Client: The target is lipoate--protein ligase from Thermoprotei archaeon, and the binder is a nanobody.
Target sequence: MVERMEIVKRIPGGKTLKVEVELEKGIIKKVVFSGDFFAYPPEVFEELEESLRYTRIEEIEEKIRKYHGKIALLGLSLEDIISTLKELLELS
Starting nanobody sequence: QVQLQESGGGLVQPGGSLRLSCAASGLISDDNTDGWFRQAPGKEREFVAMINVRIGSTDYADSVKGRFTISRDNGKNTVYLQMDSLKPEDTAVYYCAALDRRYIISNNPKRYDSWGQGTQVTVSS

Predicted structure:
Amino acid sequence: MVERMEIVKRIPGGKTLKVEVELEKGIIKKVVFSGDFFAYPPEVFEELEESLRYTRIEEIEEKIRKYHGKIALLGLSLEDIISTLKELLELS
Amino acid sequence: QVQLQESGGGLVQPGGSLRLSCAASGLISDDNTDGWFRQAPGKEREFVAMINVRIGSTDYADSVKGRFTISRDNGKNTVYLQMDSLKPEDTAVYYCAALDRRYIISNNPKRYDSWGQGTQVTVSS
Repeated sequence: MVERMEIVKRIPGGKTLKVEVELEKGIIKKVVFSGDFFAYPPEVFEELEESLRYTRIEEIEEKIRKYHGKIALLGLSLEDIISTLKELLELS
Repeated sequence: QVQLQESGGGLVQPGGSLRLSCAASGLISDDNTDGWFRQAPGKEREFVAMINVRIGSTDYADSVKGRFTISRDNGKNTVYLQMDSLKPEDTAVYYCAALDRRYIISNNPKRYDSWGQGTQVTVSS
């Protein structure tokens, strides 16, 4: 059974982050990050999302951190993305 | 913690309609996700529909999409499931449920904190 989960959160400083996850038995099938923030280059941000497919939920933070310095974000940070995803998936 | 009570179940012919209600006792947050689930004999409880009024989001199982509509009346602490074009395959006990995690939506019954006792819907000629 594919579980669908979503969180919509207003980040301190005024931007909105939406995280949608499809997951099966602790394995991510798909993740989409959206909202009124900017990410550049967009193709590298899409690469980040794609890299999380078929990833165990315990490994998502490590994979996201590999993109430090590779994506310029305006309105939120990679830490905001990580913390929001951890909140959705109930990871500490 | 809310207590949930379903009503509106019954016997209906194929192609007919029913409206289920889920009354909540106690205060309900607009942040809650409210859901309808169903369980046919010998089967696992399955997702039917969900709504979160704060986010403005609804979702439906593929098997009911276009036939069922979930809604909520916040003034009356009541969640509704309008069921149209009913089929024998819709025969089940229907449960309402609430997920009390801010801004989170899920179709997984294991995420839901509060459950009603269920109401029987039977679609038969």
The structures here are computed, and so is every change in binding; none of it has been measured.

Client: Take Y103I first, counting straight along the nanobody chain. Y103 sits in CDR3. What does isoleucine do there?

Consultant: Predicted binding is weaker, so the starting design remains the running best. Y103 shares a backbone-to-backbone H-bond with target V8, and its side chain has no listed contact of its own. With I103 the model cannot place the residue reliably, so no new contact can be read. The mutation swaps a large aromatic side chain for a smaller aliphatic one, but the contacts don't show why that costs anything.

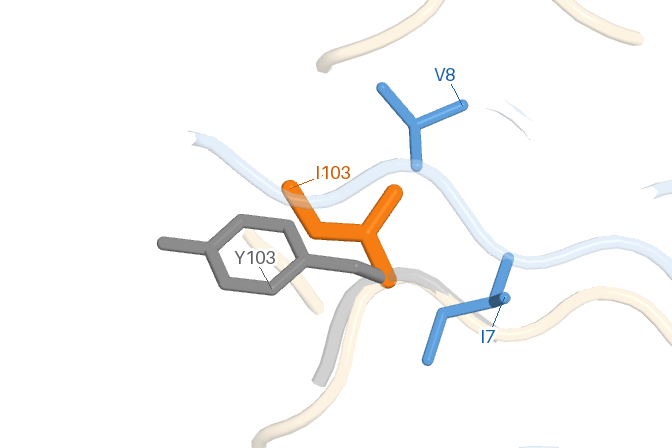
Close-up of Y103I, with the old side chain in gray, the new one in orange and target residues I7 and V8 in blue. Each close-up shows one of several predicted models, with close polar atoms joined by dashes; a bond that most other predictions lack is treated as absent in the text.

Client: Next is S106K, also in CDR3, on the same running best. Serine is small and polar; lysine is long and positively charged.

Consultant: This one is computed to be strongly unfavorable, and the running best stands. S106 lies at the edge of target E3, R4 and M5, touching them only lightly. K106 has no dependable position in the model. A likely reason is that a long, charged side chain is hard to accommodate where a small one sat, with the positive charge of R4 nearby.

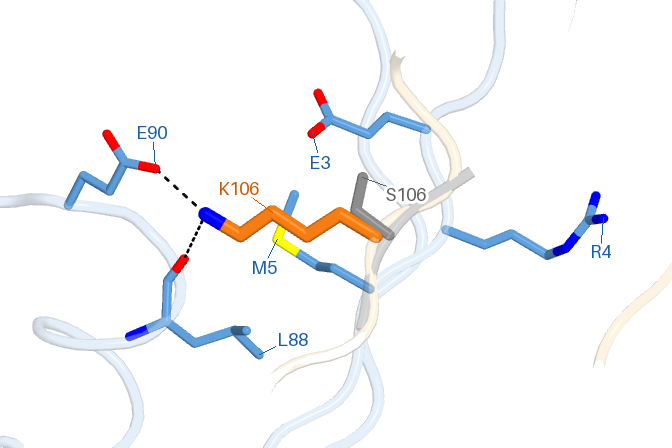
Close-up of S106K, with target residues E3, R4, M5, L88 and E90.

Client: Back to position 103, this time with Y103W. That keeps an aromatic ring but makes it bigger.

Consultant: Predicted affinity is essentially unchanged, and the running best is kept as it was. Y103 and W103 both hold the backbone-to-backbone H-bond with target V8. Since the backbone makes that bond, it can survive a change of side chain, which probably explains the flat result.

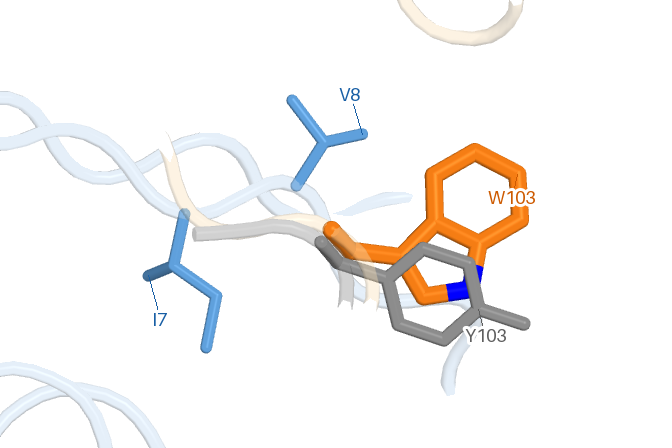
Close-up of Y103W, with target residues I7 and V8.

Client: Now CDR2. D59E lengthens an acidic side chain and keeps its charge. Does that matter?

Consultant: Predicted binding is stronger, and D59E enters the running best. D59 forms a salt bridge with target R4, and E59 forms one too. The longer side chain also brings its negative charge close to target E6, which should be a drawback. The preserved charge fits a retained salt bridge, but the contacts don't account for the gain.

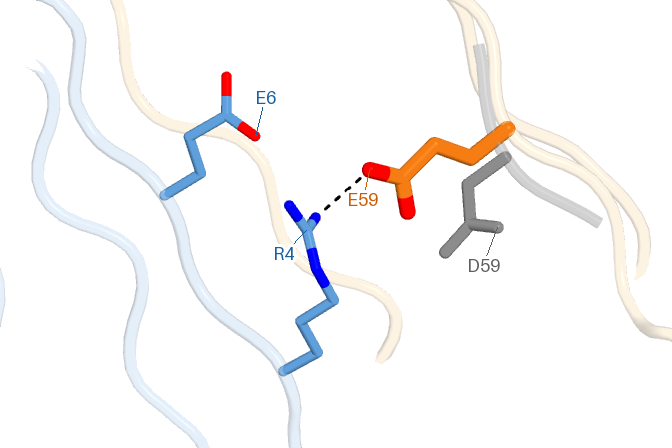
Close-up of D59E, with target residues R4 and E6.

Client: With E59 in place, Y103W is tried again. Same answer as before?

Consultant: No, this time the mutation is computed to be unfavorable, and the running best keeps Y103. The contact is the same before and after: a backbone-to-backbone H-bond with target V8. Nothing in the contacts explains the loss. Across its two backgrounds, then, tryptophan looks neutral at best.

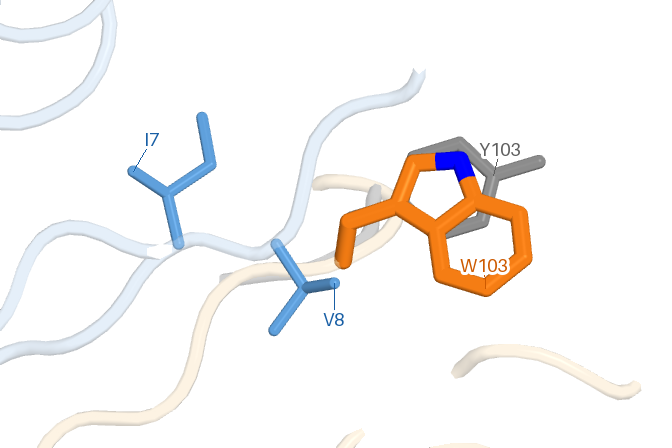
Close-up of Y103W in the design carrying E59, with target residues I7 and V8.

Client: Two positions along CDR3 is I105. What about I105L, which only changes the shape of a greasy side chain?

Consultant: Predicted affinity increases, and I105L joins D59E in the running best. I105 has a backbone-to-backbone H-bond with target E6 and rests its side chain against that residue; L105 does both as well. The visible difference is next door, where S106 now H-bonds to target E3. That extra polar contact may contribute to the gain.

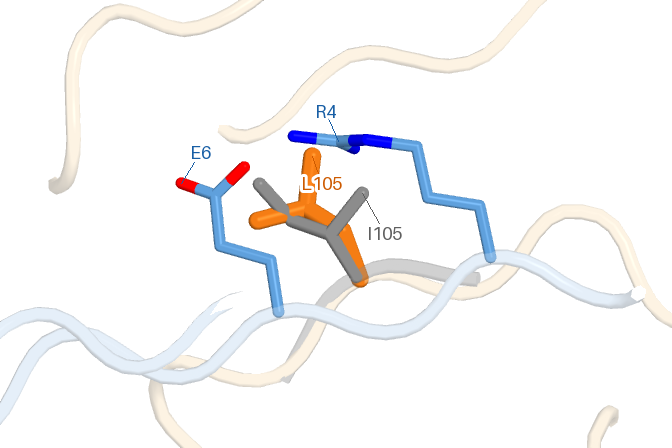
Close-up of I105L, with target residues R4 and E6.

Client: S106 now has an H-bond to E3. S106K is tested again on this new running best.

Consultant: Predicted binding is again much weaker, and S106 stays. Here K106 can be placed, and its contacts look attractive: it lies against target M5, H-bonds to the backbone of L88 and forms a salt bridge with E90. In exchange, the H-bond from S106 to E3 goes, E59 loses its salt bridge with R4, and R101 loses an H-bond to the backbone of L88. The new lysine contacts probably don't repay those losses.

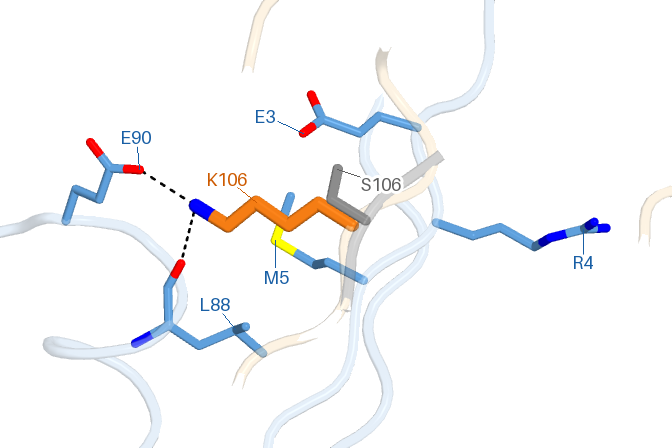
Close-up of S106K in the design carrying E59 and L105, with target residues E3, R4, M5, L88 and E90.

Client: The next design combines S57R + E59D + I104V. The first two are in CDR2, and E59D restores the original residue; I104V trims an aliphatic side chain in CDR3.

Consultant: Together they are computed to be favorable, so all three are carried forward with L105. S57 only grazed target E6, whereas R57 forms a salt bridge with it, though near the like charge of K18. D59 keeps the salt bridge with R4. I104 packed against I7 and L88; V104 reaches only I7. The new pairing of opposite charges at E6 is a plausible source of the gain, but the three mutations were not separated.

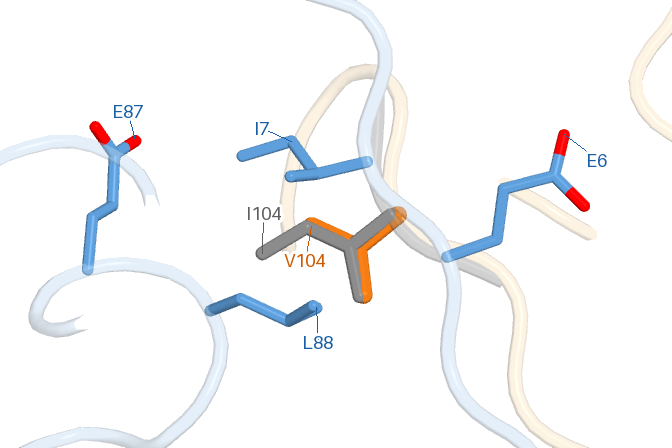
Close-up of I104V, with target residues E6, I7, E87 and L88.

Client: On that running best, Y103L puts a flexible aliphatic side chain at 103.

Consultant: It makes no real difference to predicted binding, and Y103 is retained. L103 keeps the backbone-to-backbone H-bond with target V8 and adds side-chain packing on V8. Elsewhere, N108 comes to rest against target M1. The kept backbone bond probably matters more than these small additions, which bring no predicted gain.

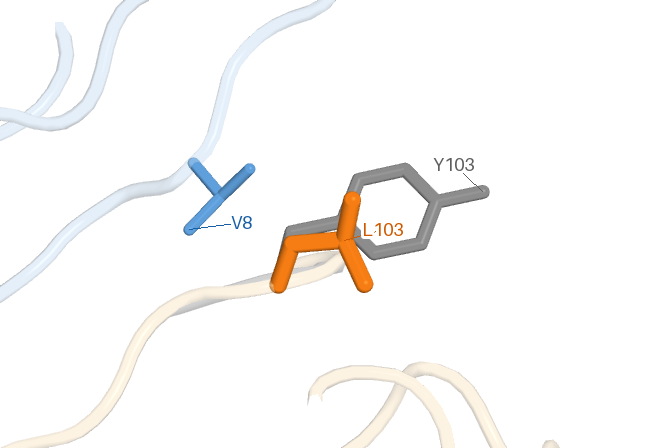
Close-up of Y103L, with target residue V8.

Client: Now a triple: R57S + S106V + R111M. It removes two positive charges and one small polar side chain.

Consultant: Predicted affinity decreases sharply, and none of the three is kept. R57 had a salt bridge with target E6; S57 has an H-bond instead. S106 gives up its H-bond to E3, and V106 packs on M5. R111 had salt bridges with E3 and E90 and packed on M5, while M111 makes only slight contact with E3. A backbone H-bond from Y60 to R4 and packing of N108 on M1 appear, evidently without compensating. Lost charge pairing with the target's glutamates is the likely problem, though the shares can't be divided.

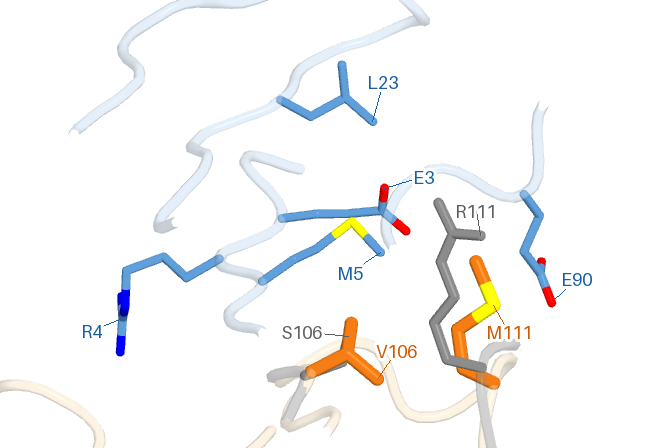
Close-up of R111M and S106V, with target residues E3, R4, M5, L23 and E90.

Client: Another triple follows: I55T + S106T + N108Q. I55 is in CDR2, the other two in CDR3.

Consultant: Predicted binding is much weaker, and the running best is untouched. Before the change, I55 packs on target V8, S106 H-bonds to E3, and N108 both H-bonds to E3 and packs on it. Afterward, none of the three new residues has a trustworthy position. Threonine is more polar than isoleucine, which suits V8 less well, but which mutation does the damage is unknown.

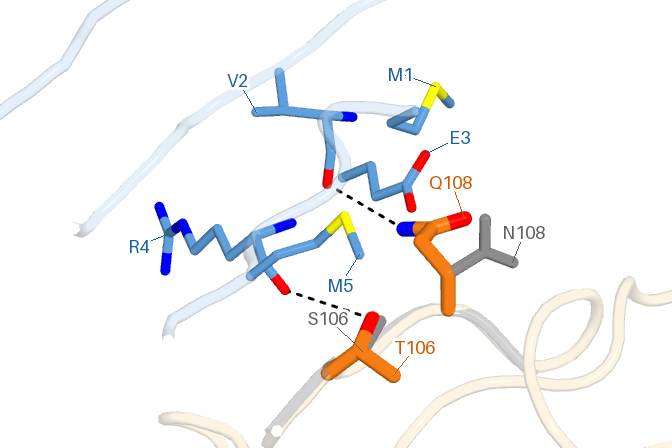
Close-up of S106T and N108Q, with target residues M1, V2, E3, R4 and M5.

Client: What of R101H + Y103M + S106T, all in CDR3?

Consultant: The combination is computed to be highly unfavorable, so it is dropped. R101 is a busy residue: it H-bonds to the backbone of target E87 and L88, packs on E90 and forms a salt bridge with it. H101 holds no lasting contact with the target. M103 keeps the backbone bond to V8 and packs on it, and T106 H-bonds to the backbone of R4 and packs on M5. The loss of arginine's contacts is the most visible cost, but the design doesn't isolate it.

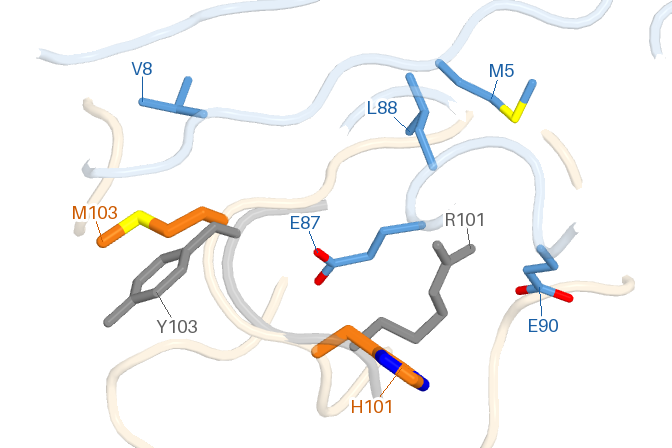
Close-up of R101H and Y103M, with target residues M5, V8, E87, L88 and E90.

Client: A single mutation now: R111D, which reverses the charge at that CDR3 position.

Consultant: Predicted affinity falls by a large margin, and R111 stays. R111 bridges target E3 and E90 and packs on M5. D111 can't be placed with any confidence. Putting a negative charge beside two glutamates should replace attraction with repulsion, and here no other mutation shares the blame.

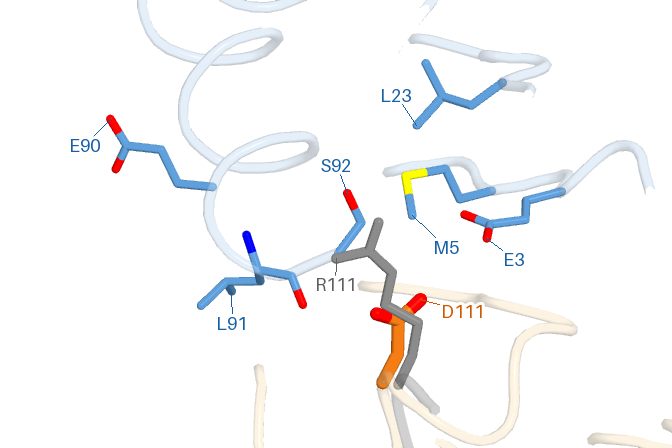
Close-up of R111D, with target residues E3, M5, L23, E90, L91 and S92.

Client: Then D59V + L105I + N108R. One acid goes, one isoleucine returns, and one arginine arrives.

Consultant: Much weaker predicted binding is the result, and the running best holds. D59 had the salt bridge with target R4, L105 the backbone bond to E6 and packing on it, and N108 the H-bond to E3 and packing there. All three replacements lack a reliable position. Valine has no charge to offer R4, a probable part of the loss, but the three effects can't be told apart.

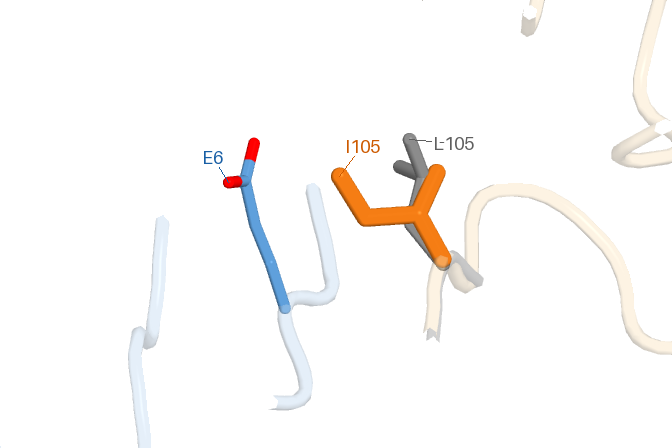
Close-up of L105I, with target residue E6.

Client: R101K + N107Y + N108R comes next. Lysine at least keeps the positive charge at 101.

Consultant: Even so, the set is computed to be severely unfavorable and is not adopted. R101 has its contacts with target E87, L88 and E90. N107 shares a backbone-to-backbone H-bond with R4, while its side chain H-bonds to R4's backbone and packs on that residue. N108 serves E3. None of the new side chains is placed dependably. Tyrosine is far bulkier than asparagine, which may disturb the fit at R4, but no single mutation can be blamed.

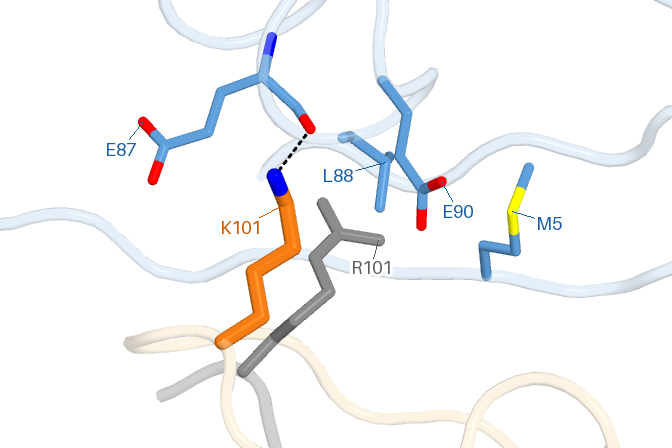
Close-up of R101K, with target residues M5, E87, L88 and E90.

Client: And N107S alone, a smaller polar side chain?

Consultant: Predicted binding stays about level, so N107 remains in the running best. S107 keeps both H-bonds, the backbone-to-backbone one with target R4 and the side-chain one to R4's backbone, but loses the packing on R4. Y60 gains a backbone H-bond to R4, and R111 now packs on E3. Serine is still polar enough to make the side-chain H-bond, which probably explains why so little changes.

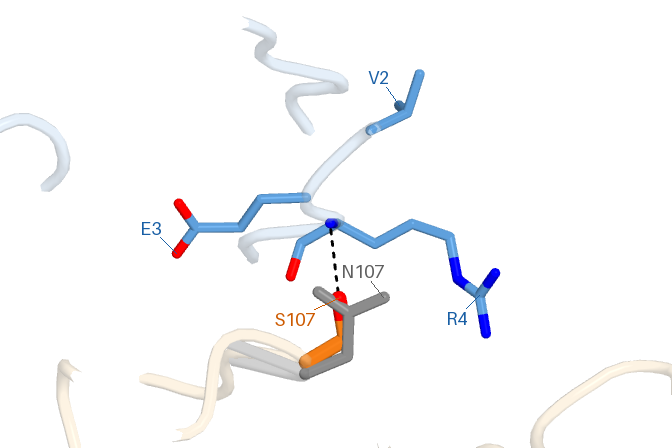
Close-up of N107S, with target residues V2, E3 and R4.

Client: That was the last design. Which one stands at the end?

Consultant: The best is the one that arose from S57R + E59D + I104V on top of I105L. Relative to the start it carries S57R, I104V and I105L, and its predicted binding is far stronger.
Final nanobody sequence: QVQLQESGGGLVQPGGSLRLSCAASGLISDDNTDGWFRQAPGKEREFVAMINVRIGRTDYADSVKGRFTISRDNGKNTVYLQMDSLKPEDTAVYYCAALDRRYVLSNNPKRYDSWGQGTQVTVSS

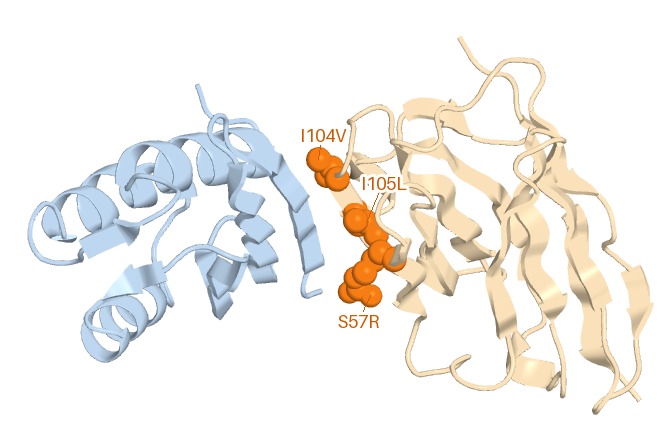
The whole final complex, with the target in pale blue, the nanobody in pale orange and the side chains that differ from the start as orange spheres.

Client: What does this target want from a binder?

Consultant: The predictions favor a CDR3 whose backbone pairs with the target's strand, residues 103, 105 and 107 bonding to V8, E6 and R4. Around that, charges should be matched. Arginine suits 111, beside E3 and E90, and aspartate there is strongly disfavored on its own. Arginine also looks right at 101, near E87, L88 and E90, although histidine and lysine were tried only within failing groups. R57 offers a partner for E6, with its benefit likewise seen only in combination. Position 59 wants an acid for R4: glutamate helped alone, yet the final design has aspartate, so the choice between them is open.

Client: And the uncharged positions?

Consultant: Leucine is favored at 105. An aliphatic side chain serves at 104, against I7, and at 55, against V8, though neither position was tested alone. At 103, tyrosine is a safe choice: leucine matches it, tryptophan is neutral or worse, and isoleucine is worse. Position 106 should stay serine, since lysine fails there twice by itself; threonine and valine appear only in failing groups. At 107, asparagine and serine are about equal, both H-bonding to R4's backbone. N108 is worth keeping for E3, with the caution that its replacements were never tested singly. Above all, avoid negative charge beside the target's glutamates, and don't assume that a new salt bridge pays for the contacts it displaces.